# Reading a nanobody interface through its mutations

The surface this nanobody covers combines a helix, a neighboring strand and nearby loops, with greasy side chains lying among charged ones. It belongs to a stress-response A/B barrel domain-containing protein from Verrucomicrobiota. All structures and binding effects here are computed, not measured.

Target: MKKYLLLAFTALLSSCATIAPPAKSGTVDHVVMFWQKNPGNQEDRKKITDAMDRLRVIEGVQFLDYGTAVSSDRPVVDDSFDVALLVRFTDVAALHAYEADPRHVKEVKEVLLPLTKKIQVYDFTR

Starting nanobody: QVQLVESGGGLVQAGGSLRLSCAASGSISGALMIGWYRQAPGKQRELVAAIILGSITDYADSVKGRFTLSRDNAKNTVYLQMNSLKPEDTAVYYCNVKDGDDYWGQGTQVTVSS

Predicted starting complex, target first:
């Protein structure tokens, strides 16, 4: 009986170590929904997401990830986009520096604009 | 459907100034890209200046410090102020708007004499 009590305490301590801290106050999340000119085209989507991967090198990008829409029957859920992008910055100034970076401008002009029909942008802070 | 009409082109001596206007038939405030391209005789069309995603302003290296892009969203109009003009700035200048589709004006001629 005493040996099994020690295993239970060890398991509880291990689970507490996996919780990620919340984002710091003042951080900015830059959220962009993309509608492709050729909707659902996987080759075009790969070119778009490859461009997003290249943007990770830009100074001030704390986090960058992307994904596709989750289908939903709920009217409030807009699942019509092809790719969603999330980029996190330390503050609004870092977001503006990223937007003006020559590498970001290059990817937008050469890859994103030619393949994109529409975007919708949401920026929010903590 | 957006229609674009350029104006303000013409003949000017080197060192002179011109202001190009591009009037849009509808709102351009949400456009992915609004800008000016130019095409000189025997050359490919090149980007001159653009507003990208409503906030990023990009200029060709050959025009930085001489040209200024601006817009008036209430009038659905984009401007290109061209100062210190050079003979190599001679071209047809085209307004371009990317907003779901890619819209072009008919172009306006700018000729810079030496």
């Amino acid at each position: 009986m005493k040996k099994y009590l020690l295993l239970a305490f060890t398991a509880l301590l291990s689970s507490c170590a996996t919780i990620a801290p919340p984002a710091k106050s003042g951080t900015v999340d830059h959220v962009v929904m993309f509608w492709q000119k050729n909707p659902g085209n996987q080759e075009d989507r790969k070119k778009i997401t490859d461009a997003m991967d290249r943007l990770r090198v830009i100074e001030g990008v704390q986090f960058l990830d992307y994904g596709t829409a989750v289908s939903s029957d709920r009217p409030v859920v807009d699942d019509s986009f092809d790719v969603a992008l999330l980029v996190r910055f330390t503050d609004v100034a870092a977001l503006h520096a990223y937007e003006a970076d020559p590498r970001h401008v290059k990817e937008v002009k050469e890859v994103l604009l030619p393949l994109t029909k529409k975007i919708q942008v949401y920026d929010f802070t903590r | 459907q957006v229609q674009l009409v350029e104006s303000g082109g013409g003949l000017v001596q080197a060192g002179g100034s011109l202001r190009l206007s591009c009037a849009a038939s509808g709102s351009i405030s949400g456009a992915l890209m609004i800008g000016w391209y130019r095409q000189a005789p025997g050359k490919q069309r090149e980007l001159v200046a653009a507003i990208i995603l409503g906030s990023i302003t990009d200029y060709a290296d050959s025009v930085k410090g001489r040209f200024t892009l601006s817009r008036d969203n209430a009038k659905n109009t984009v401007y290109l102020q061209m100062n210190s003009l050079k003979p190599e700035d001679t071209a047809v200048y085209y307004c371009n708007v990317k907003d779901g589709d890619d819209y072009w004006g008919q172009g306006t001629q700018v000729t810079v004499s030496s």

Numbering is sequential along each chain, not an antibody scheme. Mutated positions always belong to the binder, in its loops CDR1, CDR2 and CDR3. The starting nanobody is the first running best.

## I to F at position 52, S to D at 55, D to Q at 58

What happens when CDR2 gains a ring and moves its negative charge?

Prediction: The variant ranks far lower. Binder I52 rested against target K109 and D58 formed a salt bridge with it, while S55 grazed target E99. No reliable binding arrangement emerges, possibly because both partners of the lysine change.

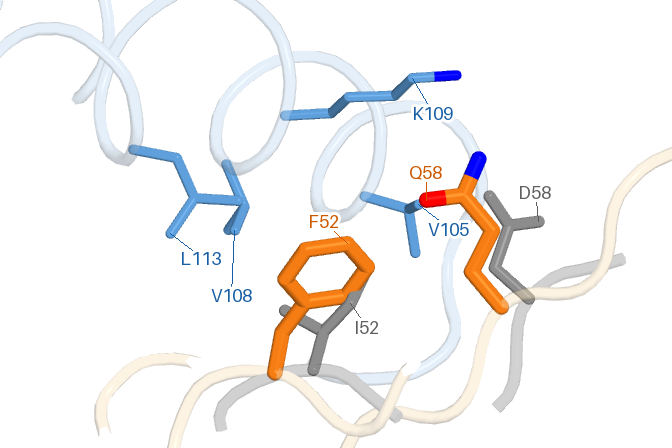
I to F at 52 and D to Q at 58 near target K109, with old side chains gray, new ones orange and target residues blue. The close-ups each come from a single predicted structure, whose polar contacts are dashed; a bond that most other predictions lack is treated as absent in the text.

## L to E at position 53, D to N at 58, K to H at 98

How does redistributing charge across CDR2 and CDR3 fare?

Prediction: Predicted affinity is lower. Binder L53 touched target I119, D58 paired with target K109, and K98 had no lasting partner. The new placement is uncertain, but losing a greasy contact and a charge pair could both contribute.

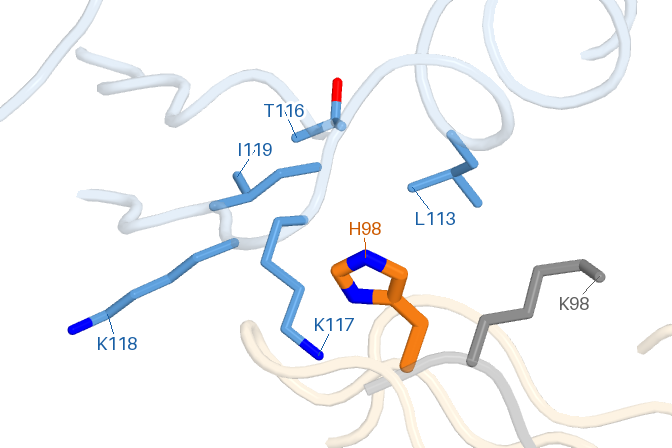
K to H at 98 beside target L113, T116 and I119.

## L to F at position 32, I to V at 56, G to P at 100

What follows from reshaping one residue in each loop?

Prediction: The predicted effect is strongly negative. Binder L32 met target L113 and I119, I56 met target V105, and G100 bonded backbone to backbone with target K117. The variant cannot be placed confidently. Proline restricts the backbone and lacks an amide hydrogen, making it one suspect.

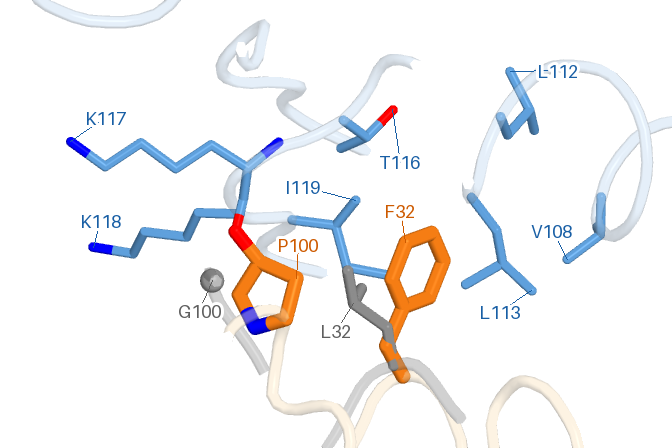
L to F at 32 and G to P at 100 near target L113, K117 and I119.

## D to W at position 58, K to I at 98, G to D at 100

What if two charged residues turn hydrophobic and glycine becomes acidic?

Prediction: This variant ranks far lower. Tryptophan cannot reproduce the salt bridge to target K109, a plausible cost, though the modelled complex is too uncertain to show new contacts.

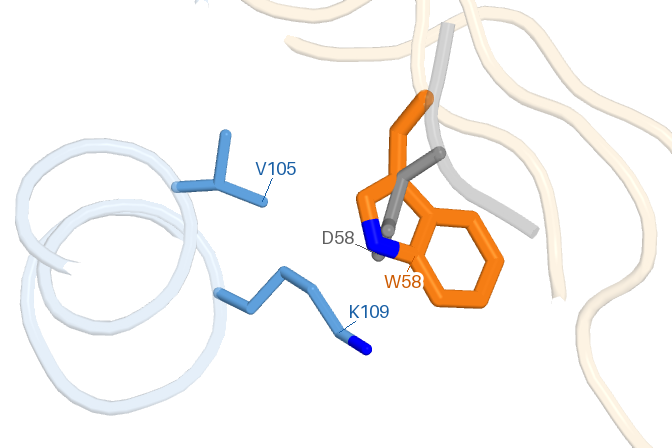
D to W at 58 beside target V105 and K109.

## K to F at position 98, G to S at 100, D to E at 102

How does CDR3 fare with a ring, a hydroxyl and a longer acid?

Prediction: Predicted affinity is far higher, and this becomes the running best. Positions 98 and 102 had no steady partners. Now F98 lies against target L113, T116 and I119, while E102 forms a salt bridge with target K37 and a backbone hydrogen bond with target K117. The backbone bond from position 100 moves from target K117 to I119.

The binder shifts: its I52 gains target V105, its D101 gains target K118, and its L53 leaves target I119. Covering greasy surface while pairing with the strand probably helps, though no single mutation can take the credit.

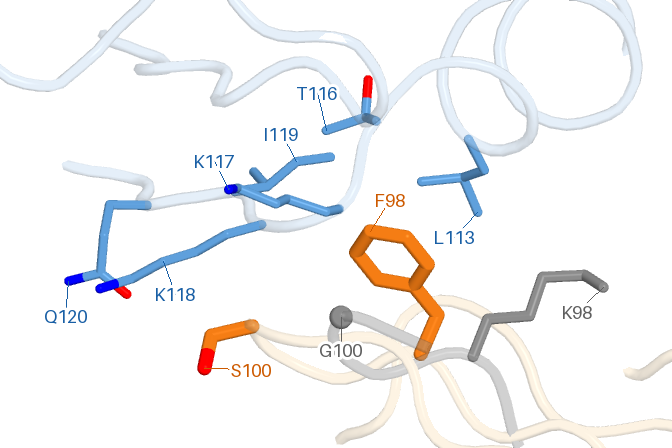
K to F at 98 and G to S at 100 near target L113, T116 and I119.

## D to Q at position 58, S to D at 100, D to W at 101

What comes of removing two acids and adding another?

Prediction: It ranks far lower. Q58 hydrogen-bonds to target K109 in place of the salt bridge, and binder L47 loses that lysine. D100 keeps the backbone bond, and W101 touches target K117 as well as K118. The lost charge pair may outweigh the added packing.

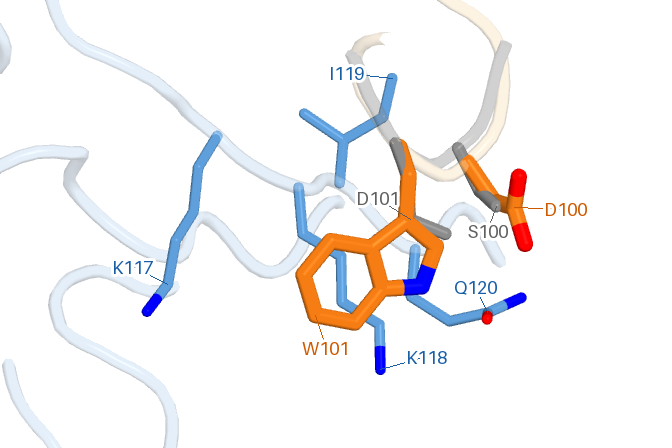
S to D at 100 and D to W at 101 along target K117, K118 and I119.

## L to P at position 32, I to L at 52, I to Y at 56

How do three hydrophobic contacts respond to new shapes?

Prediction: Predicted affinity is much lower. L52 and Y56 keep their predecessors' helix contacts, but P32 loses target L113 and only brushes I119. Uncovering that greasy patch is a likely cost.

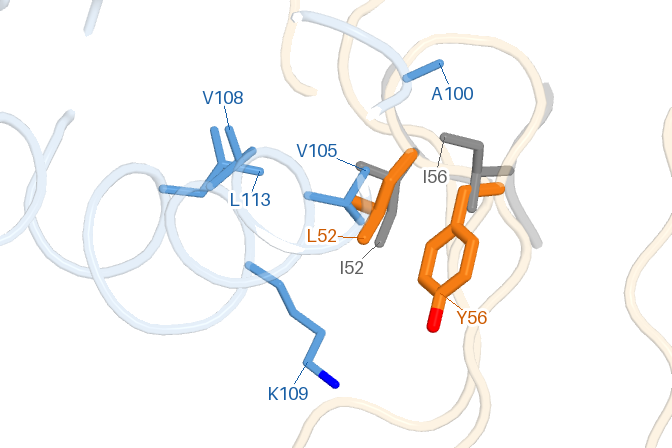
I to L at 52 and I to Y at 56 near target V105 and K109.

## L to H at position 53, F to Y at 98, S to N at 100

What do new hydrogen-bonding groups bring?

Prediction: The predicted effect is strongly negative. H53 adds a hydrogen bond to target H104, which L53 simply touched. Y98 adds bonds to target T116 and the K118 backbone, and N100 to target Q120 and the I119 backbone. These contacts do not explain the drop, although polar groups must pay to shed water.

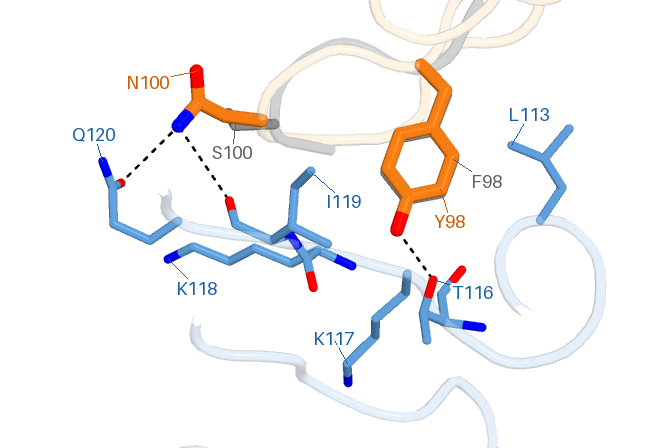
F to Y at 98 and S to N at 100 near target T116, K118 and Q120.

## I to N at position 52, D to E at 101, E to D at 102

What if CDR2 gains an amide while two acids swap places?

Prediction: The variant ranks far lower, with no dependable placement. Asparagine may suit target V105 less than isoleucine does, and the shorter D102 may struggle to reach target K37.

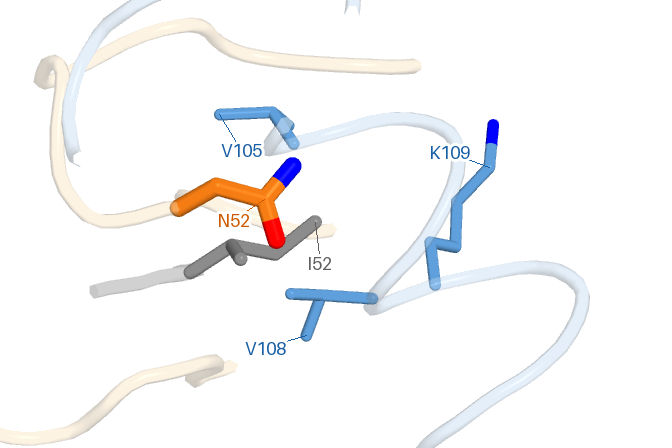
I to N at 52 beside target V105, V108 and K109.

## L to F at position 32, I to L at 52, D to T at 101

How do two hydrophobic swaps combine with one less acid?

Prediction: Predicted affinity is lower. F32 keeps target I119 but loses L113, and L52 only skims the helix that I52 rested on. T101 still meets target K118. A looser fit seems the likely cause.

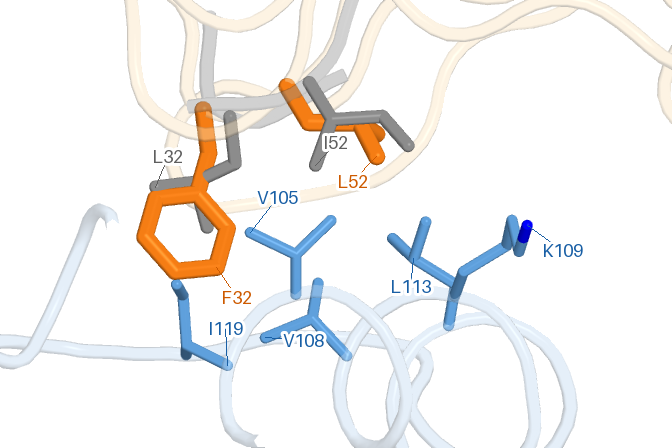
L to F at 32 and I to L at 52 near target V105, L113 and I119.

## L to R at position 53, F to L at 98, D to W at 101

What follows when CDR2 gains a positive charge and CDR3 trades rings?

Prediction: It ranks much lower, and its contacts cannot be assigned reliably. Leucine may cover target L113 and I119 less fully than F98, while the more positive binder may suit this lysine-rich surface poorly.

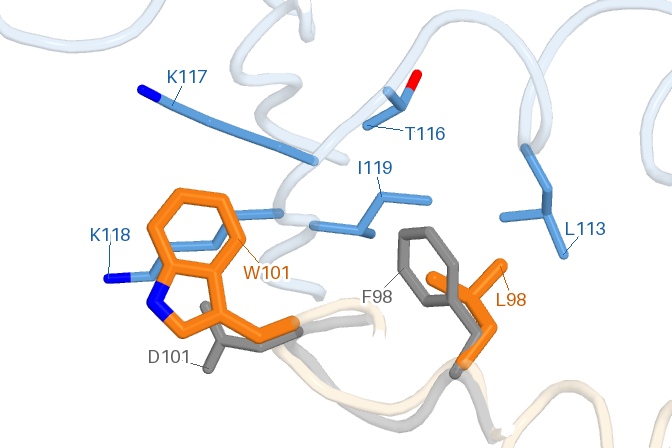
F to L at 98 and D to W at 101, laid onto the earlier design's pose, near target L113, K118 and I119.

## L to M at position 53, I to T at 56, S to I at 100

What if hydrophobic bulk moves from CDR2 toward CDR3?

Prediction: The predicted effect is negative. M53 reaches target E99 and V108 besides H104, and I100 adds target K118. However, T56 loses target V105 and binder L47 loses target K109, losses that may together exceed the gains.

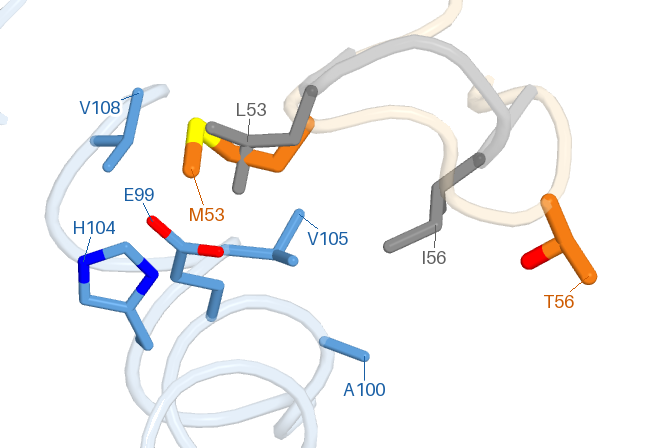
L to M at 53 and I to T at 56 near target H104, V105 and V108.

## I to T at position 34, S to D at 55, I to T at 56

How does a more polar set of side chains fare?

Prediction: Predicted affinity is about unchanged, and the running best stays. Positions 34 and 55 have no lasting target contact before or after, and here T56 keeps target V105. Threonine seems tolerable when that contact survives.

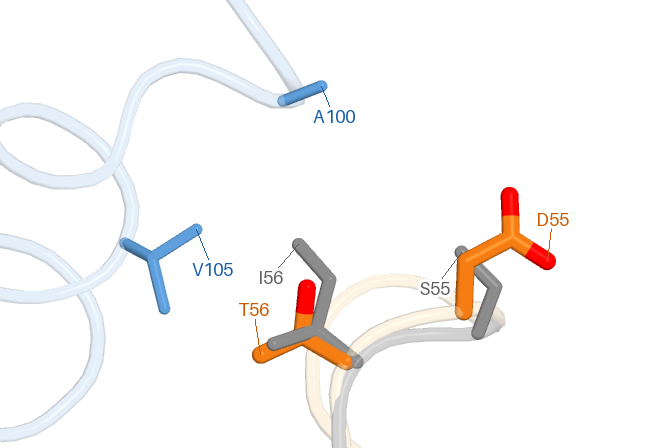
I to T at 56 and S to D at 55 beside target A100 and V105.

## L to I at position 32, F to L at 98, D to N at 101

What do three chemically conservative mutations add up to?

Prediction: The variant ranks far lower. Binder L32 and F98 shared target L113 and I119, so altering both may spoil that fit. The new arrangement is too uncertain to confirm this.

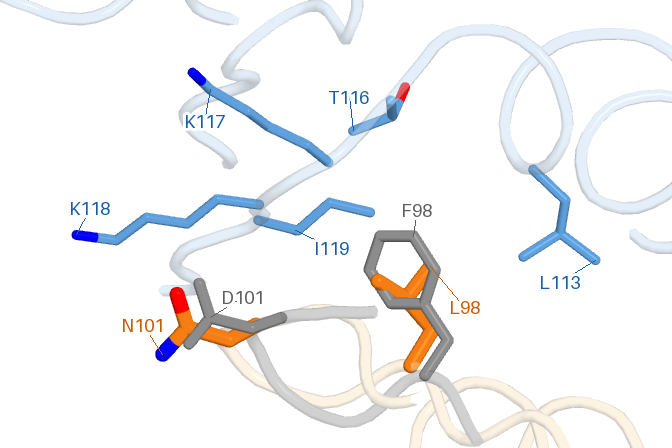
F to L at 98 and D to N at 101 near target L113, K118 and I119.

## L to Y at position 32, D to S at 58, F to Q at 98

What happens with a neutral polar group in each loop?

Prediction: Predicted affinity is far lower, and no convincing complex forms. Serine cannot pair charges with target K109, and the other replacements probably match greasy target L113 and I119 less well.

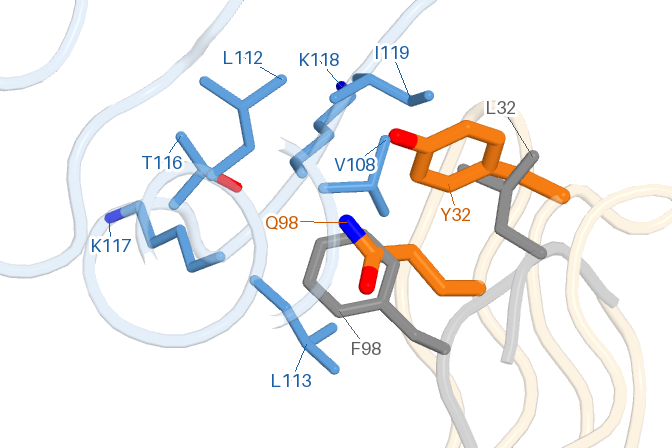
F to Q at 98 and L to Y at 32 near target L113 and I119.

## L to Q at position 53, S to A at 100, E to R at 102

How does a charge reversal fare alongside two neutral swaps?

Prediction: The predicted effect is strongly negative. Q53 retains target H104, and binder A100 keeps its backbone bond. R102 bonds to the target L113 backbone but loses both E102 interactions and puts positive charge beside target K37, suggesting repulsion.

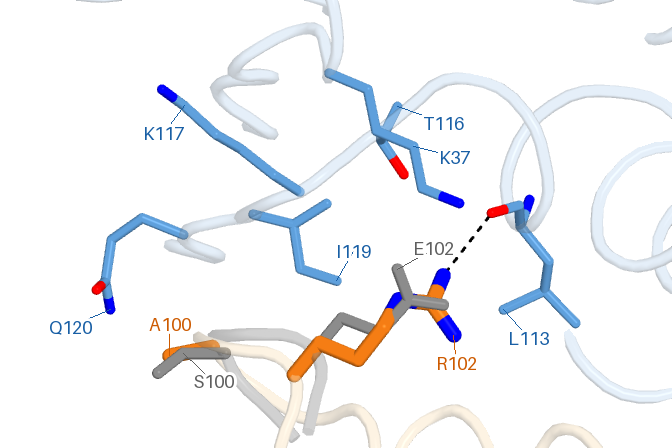
E to R at 102 and S to A at 100 near target K37, K117 and I119.

## L to M at position 32, I to M at 56, F to N at 98

What comes of two flexible methionines and a small amide?

Prediction: This variant ranks far lower, with its placement unresolved. All three old residues touched hydrophobic target side chains, and asparagine seems especially unlikely to replace the ring over target L113 and I119.

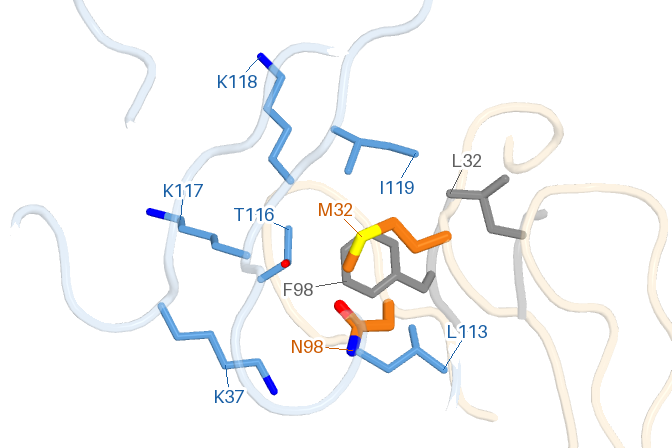
L to M at 32 and F to N at 98 near target L113, T116 and I119.

## I to T at position 34, S to I at 55, D to L at 99

What if three residues without steady target contacts change?

Prediction: It ranks higher and becomes the running best. I55 now touches target A100, while T34 and L99 still lack partners. Binder L53 gains target V108, F98 gains target K117, and S100 adds a bond to the target I119 backbone, though binder L47 loses target K109. Wider hydrophobic coverage may help, but no mutation is tested alone.

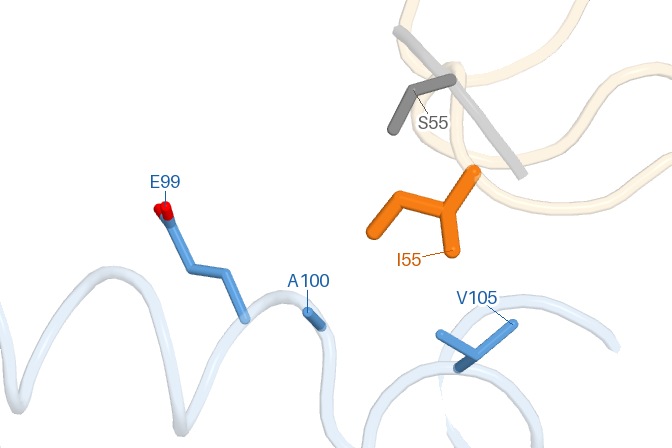
S to I at 55 beside target E99, A100 and V105.

## What this target wants from a binder

This last variant is the overall best and ranks far higher than the start. It carries F98, S100 and E102 forward, together with T34, I55 and L99.

Final nanobody: QVQLVESGGGLVQAGGSLRLSCAASGSISGALMTGWYRQAPGKQRELVAAIILGIITDYADSVKGRFTLSRDNAKNTVYLQMNSLKPEDTAVYYCNVFLSDEYWGQGTQVTVSS

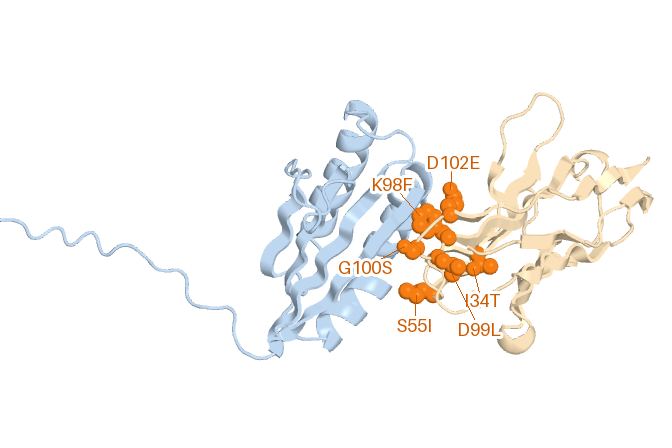
The final complex, with the target pale blue, the binder pale orange and side chains that differ from the start as orange spheres.

The predictions favor hydrophobic cover for target L113 and I119, supplied by binder L32 and F98, with M33 also on L113. Along the target helix, they favor aliphatic residues at binder positions 52, 53, 55 and 56, covering target A100, V105 and V108.

Around this core, they favor acids at binder 58 and 102, facing target K109 and K37, and backbone pairing from binder S100 and E102 to target I119 and K117.

Because mutations come in groups, individual lessons remain inferences. Still, the predictions argue against smaller or more polar residues at binder 98, reshaping 32 or 52, removing the acid at 58, or placing a positive charge at 102. Extra contacts alone do not ensure higher predicted affinity.